How a three-helix surface on a DUF2383 protein responds to changes in a small helical binder

The most distinctive residue of this site is a phenylalanine that sits on the helical surface of the target, a DUF2383 domain-containing protein from Hyphomicrobiales. Around it lie small residues that leave room for a partner to come close, and beyond them lie charged ones: an arginine pair on one side, an aspartate and glutamates on the other. A binder here has to bury grease in the middle and answer charge at the edges. The binder discussed is a minibinder of 81 residues, made of short helices. Every structure and every binding effect described here is computed; none has been measured.

Target sequence: MAADSLKTLHTSLIDARNGYQEAAGDAETPALKTLFAEMIALKERDHAELHDALRRMGETPDESGSFMSTVHQTVIRVRSAVTGLGTNALPSFVSGEEQILSQYDEALKDCAGDAATAATLRQQRETLLAKIAQMKQLAA

Starting binder sequence: PSFAEKIKSMSPDELERLYEKLRDDGSEEAEERKALIVNEVAAKYLKAKEPRKLKAFLKSAESFLPIPMGLLIALVDKIIQ

Structure prediction before any mutation:
Amino acid sequence: MAADSLKTLHTSLIDARNGYQEAAGDAETPALKTLFAEMIALKERDHAELHDALRRMGETPDESGSFMSTVHQTVIRVRSAVTGLGTNALPSFVSGEEQILSQYDEALKDCAGDAATAATLRQQRETLLAKIAQMKQLAA
Amino acid sequence: PSFAEKIKSMSPDELERLYEKLRDDGSEEAEERKALIVNEVAAKYLKAKEPRKLKAFLKSAESFLPIPMGLLIALVDKIIQ
């Protein structure tokens, strides 16, 4: 159903915001800190727009996401063995964003009959593609 | 015993197989269980000094939480390198 794929994407955007918030604490360079701050702001804006789209469909959006205390504990466990992240970490984030692009594609298929939602999804997807390109250039 | 207690006795191979059974289950319960498995697999592979195996598992599970998994993978790469 259209609502299911949109809910999956919405949750992933919340989890991504939370993940970048965690990652910002690990960033060792000003360029990486700036990029993560931009990604936090992007995910915050984009999930809020999907919240509104879900409400228009008669759904009750879940703002908690799947980034549970257990996931945070796992991050802490792994982080204790390292000193921080440089821009050579960006390929792993690009890979995660490419998973989110796939969720945009699925949501676009399912929301084809909803012009307003489809327009929102296309604009967000286009912005994400530009950010992925930026991340790849910074990683090089 | 709770799921969290039960998985502490499982080997990494058993945990990865259990994760695979839950992979496509989107229920809230399955999401919680997948997070617990990821945490336990990380604990076991780090203790065993097997960060490359941990990376392989995280990559296989990266669609679960794409950006949190990306962060975990990036941190594990720092351990490997």

The phenylalanine is target Phe93. In the starting model, the binder's last helix lies against it, with binder Ile67 and Leu71 both touching its ring. Ile67 also reaches target Ala16, Gly19 and Tyr20, while Leu72 and Leu75 cover target Val78. At the far end of that helix, binder Lys78 touches target Val82 and hydrogen-bonds to the backbone of target Gly84. A second binder helix runs along target Thr70, Thr74 and Arg77, where binder Asn39 hydrogen-bonds to Thr74 and Arg77, and binder Leu46 packs against Arg77 and Val78. This starting design is the first reference.

The first variant is N39K/L75F, and its predicted binding is much weaker, so the reference stays. Asn39 begins with its hydrogen bonds to target Thr74 and Arg77, and Leu75 begins packed on target Val78, Arg79 and Leu85. With both substitutions in place, the model finds no placement it can trust, so there are no new contacts to read. One plausible contributor is that Lys39 brings a positive charge towards target Arg77, but the pair is not separated.

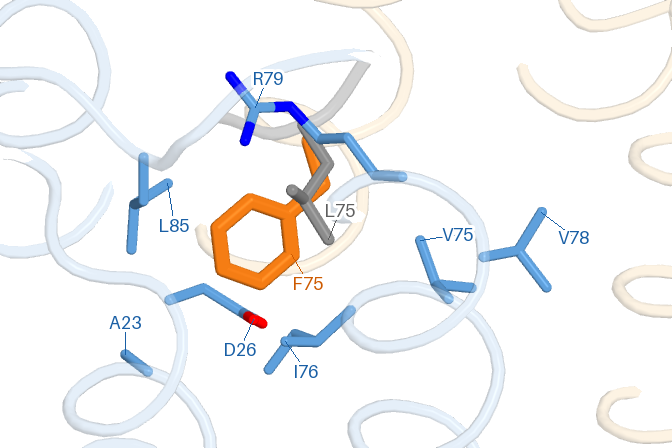
Close-up of L75F, with the old side chain gray, the new one orange and the target's residues blue, including Val78, Arg79 and Leu85. The close-ups each come from a single predicted structure, whose polar contacts are dashed; a bond that most other predictions lack is treated as absent in the text.

Next comes A74K, a single substitution in the middle of the last helix. Predicted binding is again much weaker, and the reference is kept. Ala74 is a small side chain resting on target Ala89. Lysine is long and charged, and the model offers no reliable pose for it; probably a close contact between two alanines has little room for such a side chain.

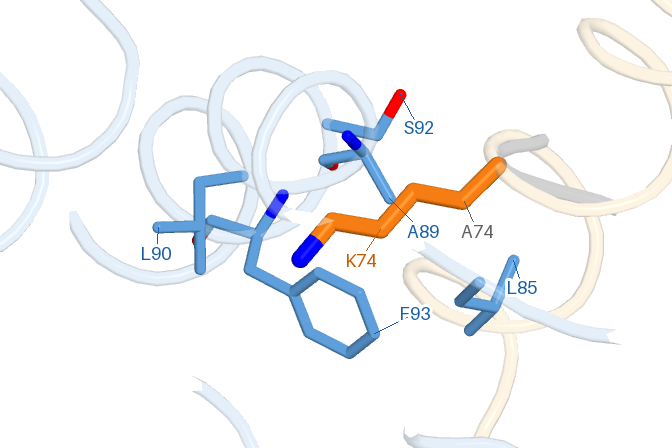
Close-up of A74K, laid onto the earlier design's pose, with target Ala89, Ser92 and Phe93 among the residues drawn.

K78R keeps the positive charge at the end of the last helix but changes its shape. Predicted binding is stronger, and this variant becomes the reference. Lys78 touches target Val82 and hydrogen-bonds to the backbone of Gly84. Arg78 keeps both contacts and adds a salt bridge with target Glu28 and a hydrogen bond to the backbone of Thr83. The likely benefit is that arginine, with more hydrogen-bonding groups than lysine, can serve the acid and the loop together.

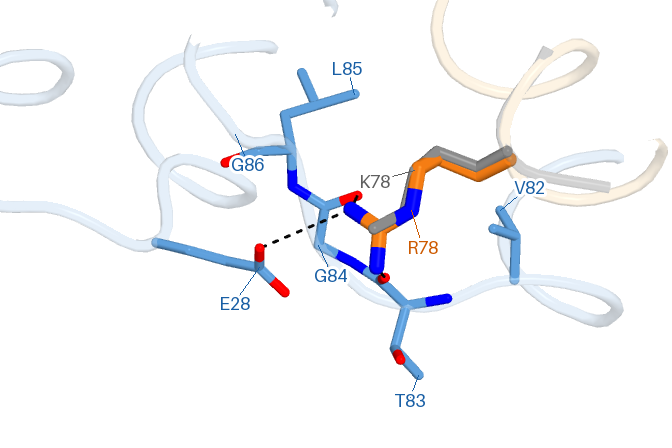
Close-up of K78R, with target Glu28, Val82, Thr83 and Gly84 among the residues drawn.

Building on Arg78, the variant L65S/L75Y makes two greasy positions more polar. It has stronger predicted binding and replaces the reference. In the loop before the last helix, Leu65 packs on target Asp15, Ser66 and Val71; Ser65 gives up that packing for a hydrogen bond to Asp15. On the helix, Leu75 packs on Val78, Val82 and Leu85, and Tyr75 holds all three while adding contact with Arg79 and a hydrogen bond to Asp26. Both new side chains now meet an acid with a polar group, which may be why the pair does well, though their shares cannot be told apart here.

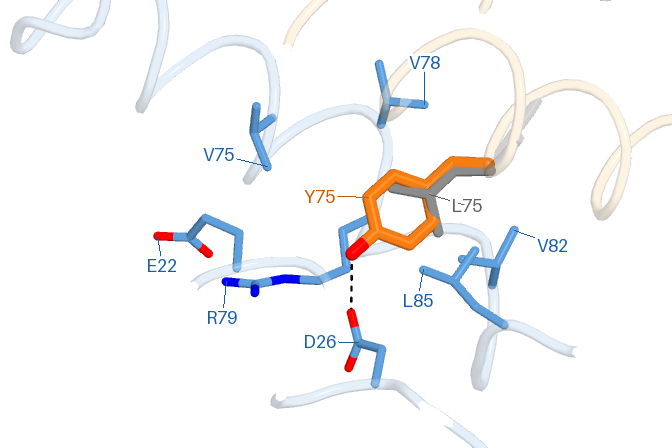
Close-up of L75Y, with target Asp26, Val78, Arg79, Val82 and Leu85 among the residues drawn.

In L46E/I67S, one substitution falls on each of the two main binder helices. The prediction is much weaker binding, and the reference does not change. Glu46 does form a salt bridge with target Arg77 in place of leucine's packing on Arg77 and Val78. Ser67, however, keeps only Ala16 of the surface that Ile67 covers, losing Tyr20, Phe93, Gly96 and Glu97. The new salt bridge evidently does not make up for the whole change, and the lost greasy contact around Phe93 is a reasonable suspect.

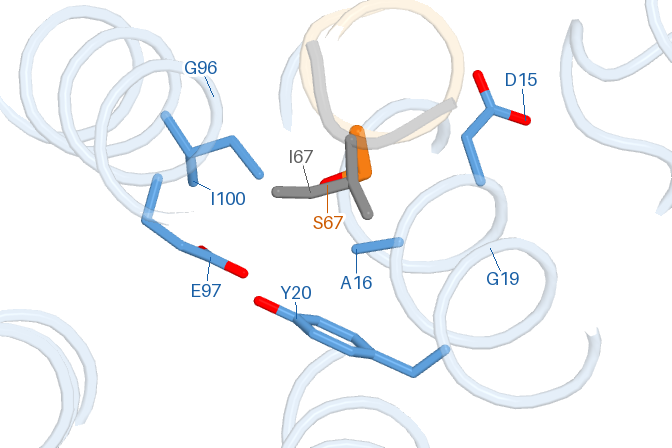
Close-up of I67S, with target Ala16, Tyr20, Gly96 and Glu97 among the residues drawn.

A42E/Y75E puts two acids into the interface. Predicted binding is much weaker, and the reference holds. Ala42 makes only slight contact with target Thr74, Arg77 and Val78; Glu42 gains a salt bridge with Arg79 and packs on Val75. Glu75 loses tyrosine's hydrogen bond to Asp26 and most of its packing, keeping only Arg79. It also places a negative charge near the negative Asp26, which probably counts against it.

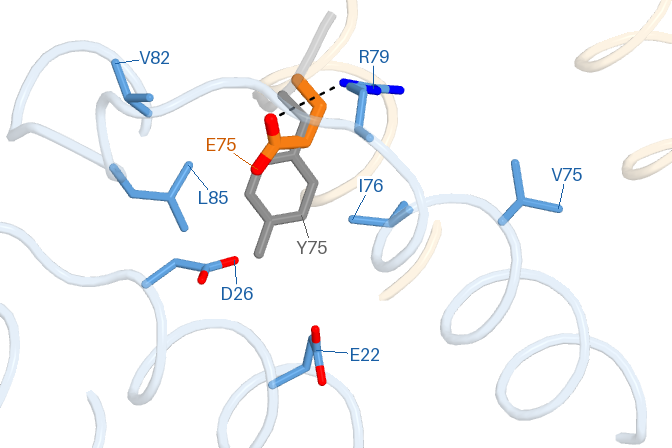
Close-up of Y75E, with target Asp26, Arg79, Val82 and Leu85 among the residues drawn.

The variant N39Y returns to the second helix with a large aromatic side chain. Predicted binding is essentially unchanged, and the reference is retained. Asn39 packs on target Thr70 and Thr74 and hydrogen-bonds to Thr74 and Arg77. Tyr39 keeps the hydrogen bond to Arg77 and the packing on Thr74, loses the rest, and gains Gln73. The exchange looks roughly even.

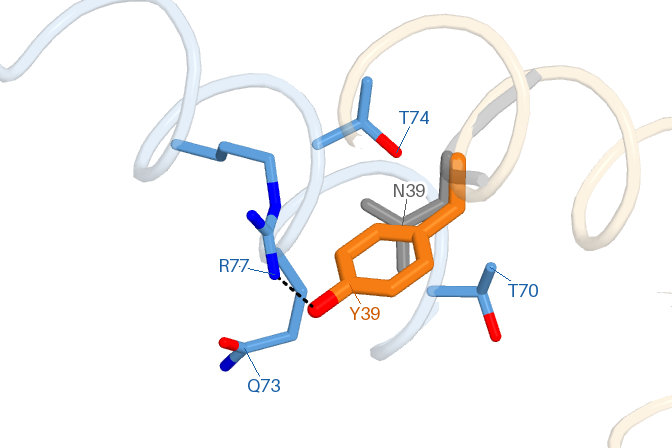
Close-up of N39Y, with target Thr70, Gln73, Thr74 and Arg77 drawn.

With A43V/Y75S, one side chain grows slightly and another shrinks a great deal. Predicted binding is weaker, so the design is not carried forward. Val43 still packs on target Arg77, as Ala43 does. Ser75 loses the hydrogen bond to Asp26 and barely reaches Val78, Arg79 and Val82. The shortened side chain at 75 is the more visible loss, although this pair alone does not prove it responsible.

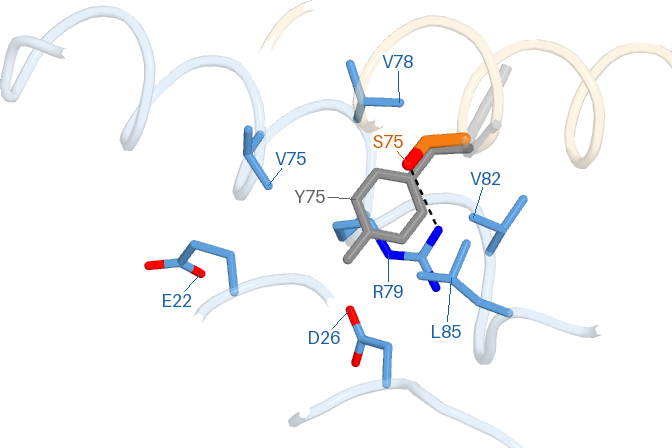
Close-up of Y75S, with target Asp26, Val78, Arg79 and Val82 among the residues drawn.

P68I/G70A changes two positions near the start of the last helix. Binding is predicted to be stronger, and the variant becomes the reference. Pro68 packs on target Asp15 and Phe67; Ile68 keeps Asp15 and exchanges Phe67 for Val71. Gly70 has almost no contact with Ser92, whereas Ala70 packs on both Ser92 and Phe93. Added nonpolar surface probably helps, and alanine and isoleucine also suit a helix better than glycine and proline generally do, but the two substitutions are not tested apart.

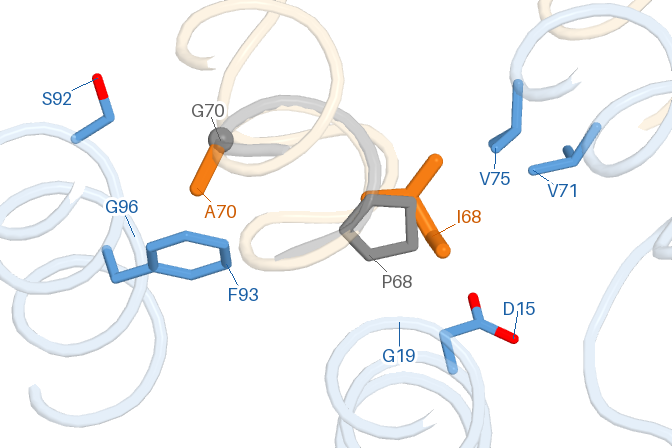
Close-up of P68I and G70A, with target Asp15, Val71, Ser92 and Phe93 among the residues drawn.

L72A/Y75T trims two neighbouring contacts on the last helix. The outcome is weaker predicted binding, and the reference remains. Leu72 packs on target Thr74, Val75 and Val78, and Ala72 keeps only a faint touch on Val78. Thr75 still packs on Val78 and Arg79 but loses Val82, Leu85 and the hydrogen bond to Asp26. Both side chains are smaller and bury less, which fits the result without dividing the blame.

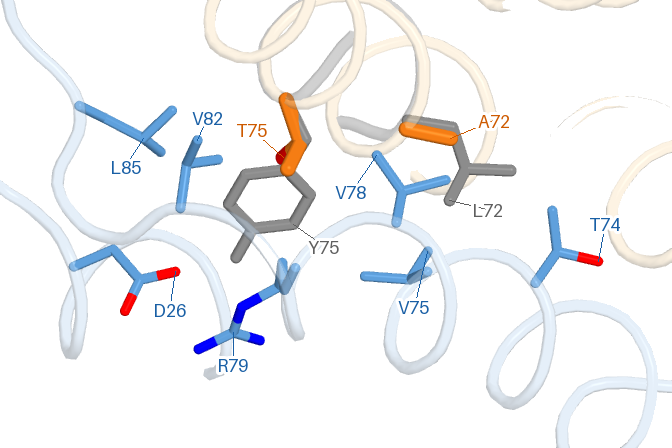
Close-up of Y75T and L72A, with target Asp26, Thr74, Val75 and Val78 among the residues drawn.

Y75F removes a single hydroxyl group from the reference. Predicted binding is weaker, and Tyr75 stays. Phe75 packs on target Val78, Arg79, Val82 and Leu85 just as tyrosine does, and touches Asp26 as well, but cannot hydrogen-bond to it. Since the packing survives, the lost hydrogen bond is the natural explanation. Binder Glu62 also loses its contacts with Ser95 and Gln99 in this model, so some of the effect may lie elsewhere.

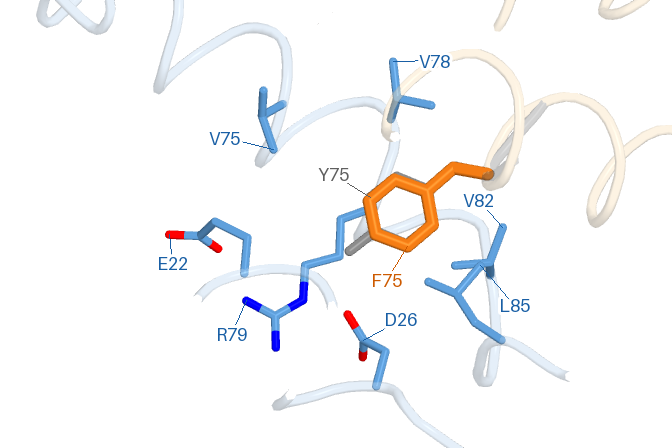
Close-up of Y75F, with target Asp26, Val78, Arg79 and Leu85 among the residues drawn.

E31Q neutralises an acid at the edge of the second helix, and predicted binding is about the same; the reference is not replaced. Glu31 only grazes target Phe67, and Gln31 does likewise. With so little contact on either side of the change, a flat result is unsurprising.

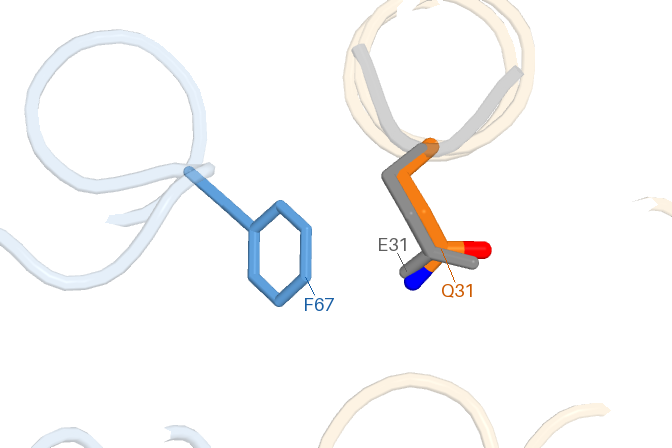
Close-up of E31Q, with target Phe67 drawn.

R78Q takes the charge away from the end of the last helix. Predicted binding weakens, and Arg78 is kept. Gln78 still packs on target Val82 and hydrogen-bonds to the backbone of Gly84, and it gains a hydrogen bond to Asn88. What it cannot do is form the salt bridge with Glu28, and that missing charge pairing is the likely cost. Glu62 again loses its contacts with Ser95 and Gln99.

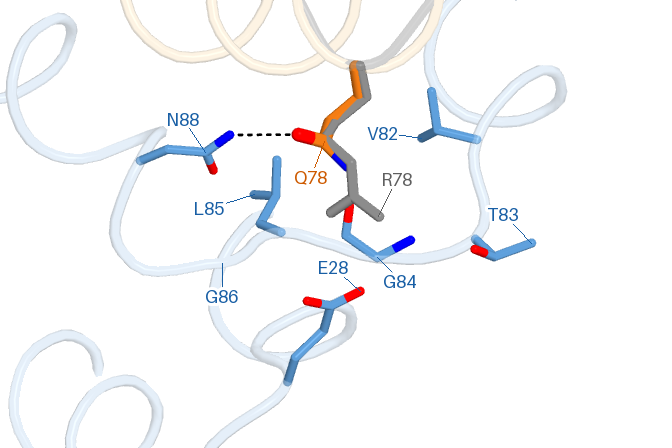
Close-up of R78Q, with target Glu28, Val82, Gly84 and Asn88 among the residues drawn.

For I67M/Y75N, predicted binding is much weaker, and the reference stands. Met67 touches the same target residues as Ile67: Ala16, Tyr20, Phe93, Gly96, Glu97 and Ile100. Asn75 keeps Arg79 and Val82 but loses Val78, Leu85 and the hydrogen bond to Asp26. The loss at 75 points in the right direction, yet the contacts do not explain why the drop is so large.

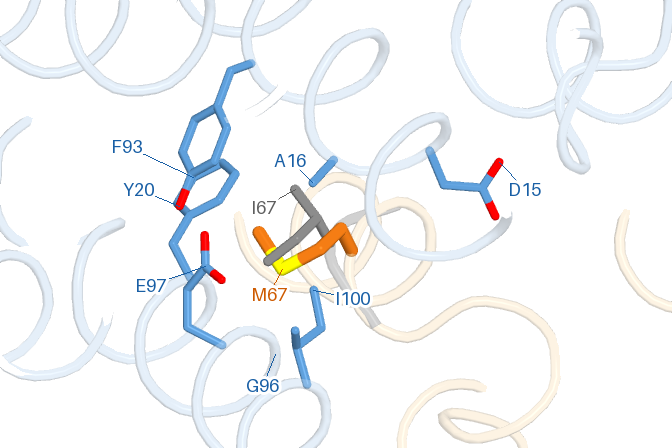
Close-up of I67M, with target Ala16, Tyr20, Phe93 and Ile100 among the residues drawn.

Y75S now appears alone. Predicted binding is weaker, and the reference is unchanged. Ser75 loses the hydrogen bond to target Asp26 and only brushes Val78, Arg79, Val82 and Leu85. Here no partner substitution clouds the reading: serine is probably too short to fill the space that tyrosine covers.

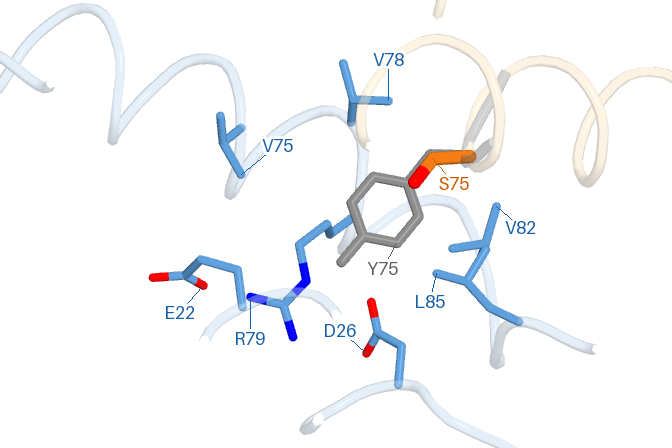
Close-up of Y75S, with target Asp26, Val78, Arg79 and Val82 among the residues drawn.

A42R/A70D places a charge on each main helix. Predicted binding is much weaker, and the variant is set aside. Ala42 lies lightly against target Thr74, Arg77 and Val78, while Ala70 packs on Ser92 and Phe93. The model gives no dependable pose for the pair. Arg42 would bring positive charge towards Arg77, a plausible but unisolated part of the problem.

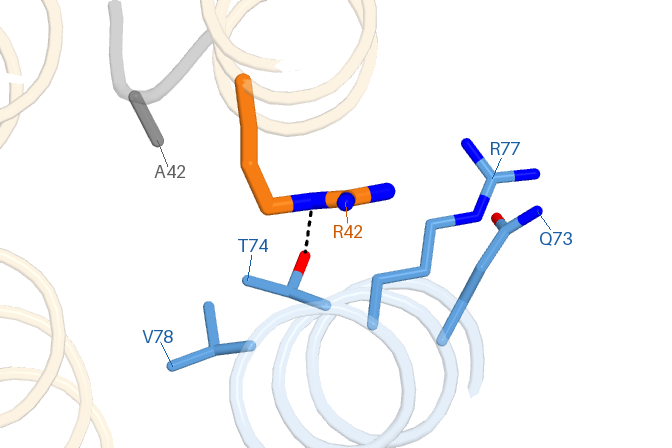
Close-up of A42R, with target Gln73, Thr74, Arg77 and Val78 drawn.

The best design is therefore the reference set by P68I/G70A, which also carries K78R and L65S/L75Y. Its predicted binding is far stronger than that of the starting design, and its modelled interface is confident.

Final binder sequence: PSFAEKIKSMSPDELERLYEKLRDDGSEEAEERKALIVNEVAAKYLKAKEPRKLKAFLKSAESFSPIIMALLIAYVDRIIQ

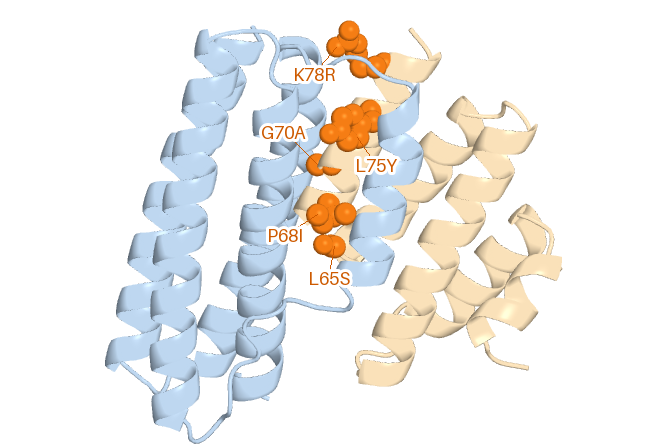
The whole final complex, with the target pale blue, the binder pale orange, and the side chains that differ from the start shown as orange spheres.

What this target wants, as far as the predictions show, is a greasy helix with polar ends. Around target Phe93, they favor keeping Ile67 and Leu71 of the binder; serine and methionine at 67 both appear in much weaker variants, but each time alongside another substitution. Leu72 belongs to the same nonpolar face, with the same caution about its paired test.

Position 75 carries the clearest lesson. It favors tyrosine, which combines broad packing on Val78, Arg79, Val82 and Leu85 with a hydrogen bond to Asp26. Phenylalanine and serine are each weaker on their own, and threonine, asparagine and glutamate all occur in weaker pairs. Position 78 favors arginine over both lysine and glutamine, consistent with a side chain that pairs with Glu28 while holding the Gly84 backbone. Ser65, facing Asp15, and Ile68 with Ala70 come from favorable pairs, so their separate worth is open.

Elsewhere, restraint is favored. Position 74 should stay small against Ala89, since lysine there is predicted to be very damaging. Near Arg77, position 39 accepts asparagine or tyrosine, while lysine at 39 and either charge at 42 appear only in failed pairs and are best avoided. Position 31 matters little. A new salt bridge is no safe trade for buried nonpolar contact: the variants with Glu46 and Glu42 each gain one and are still predicted to bind much more weakly.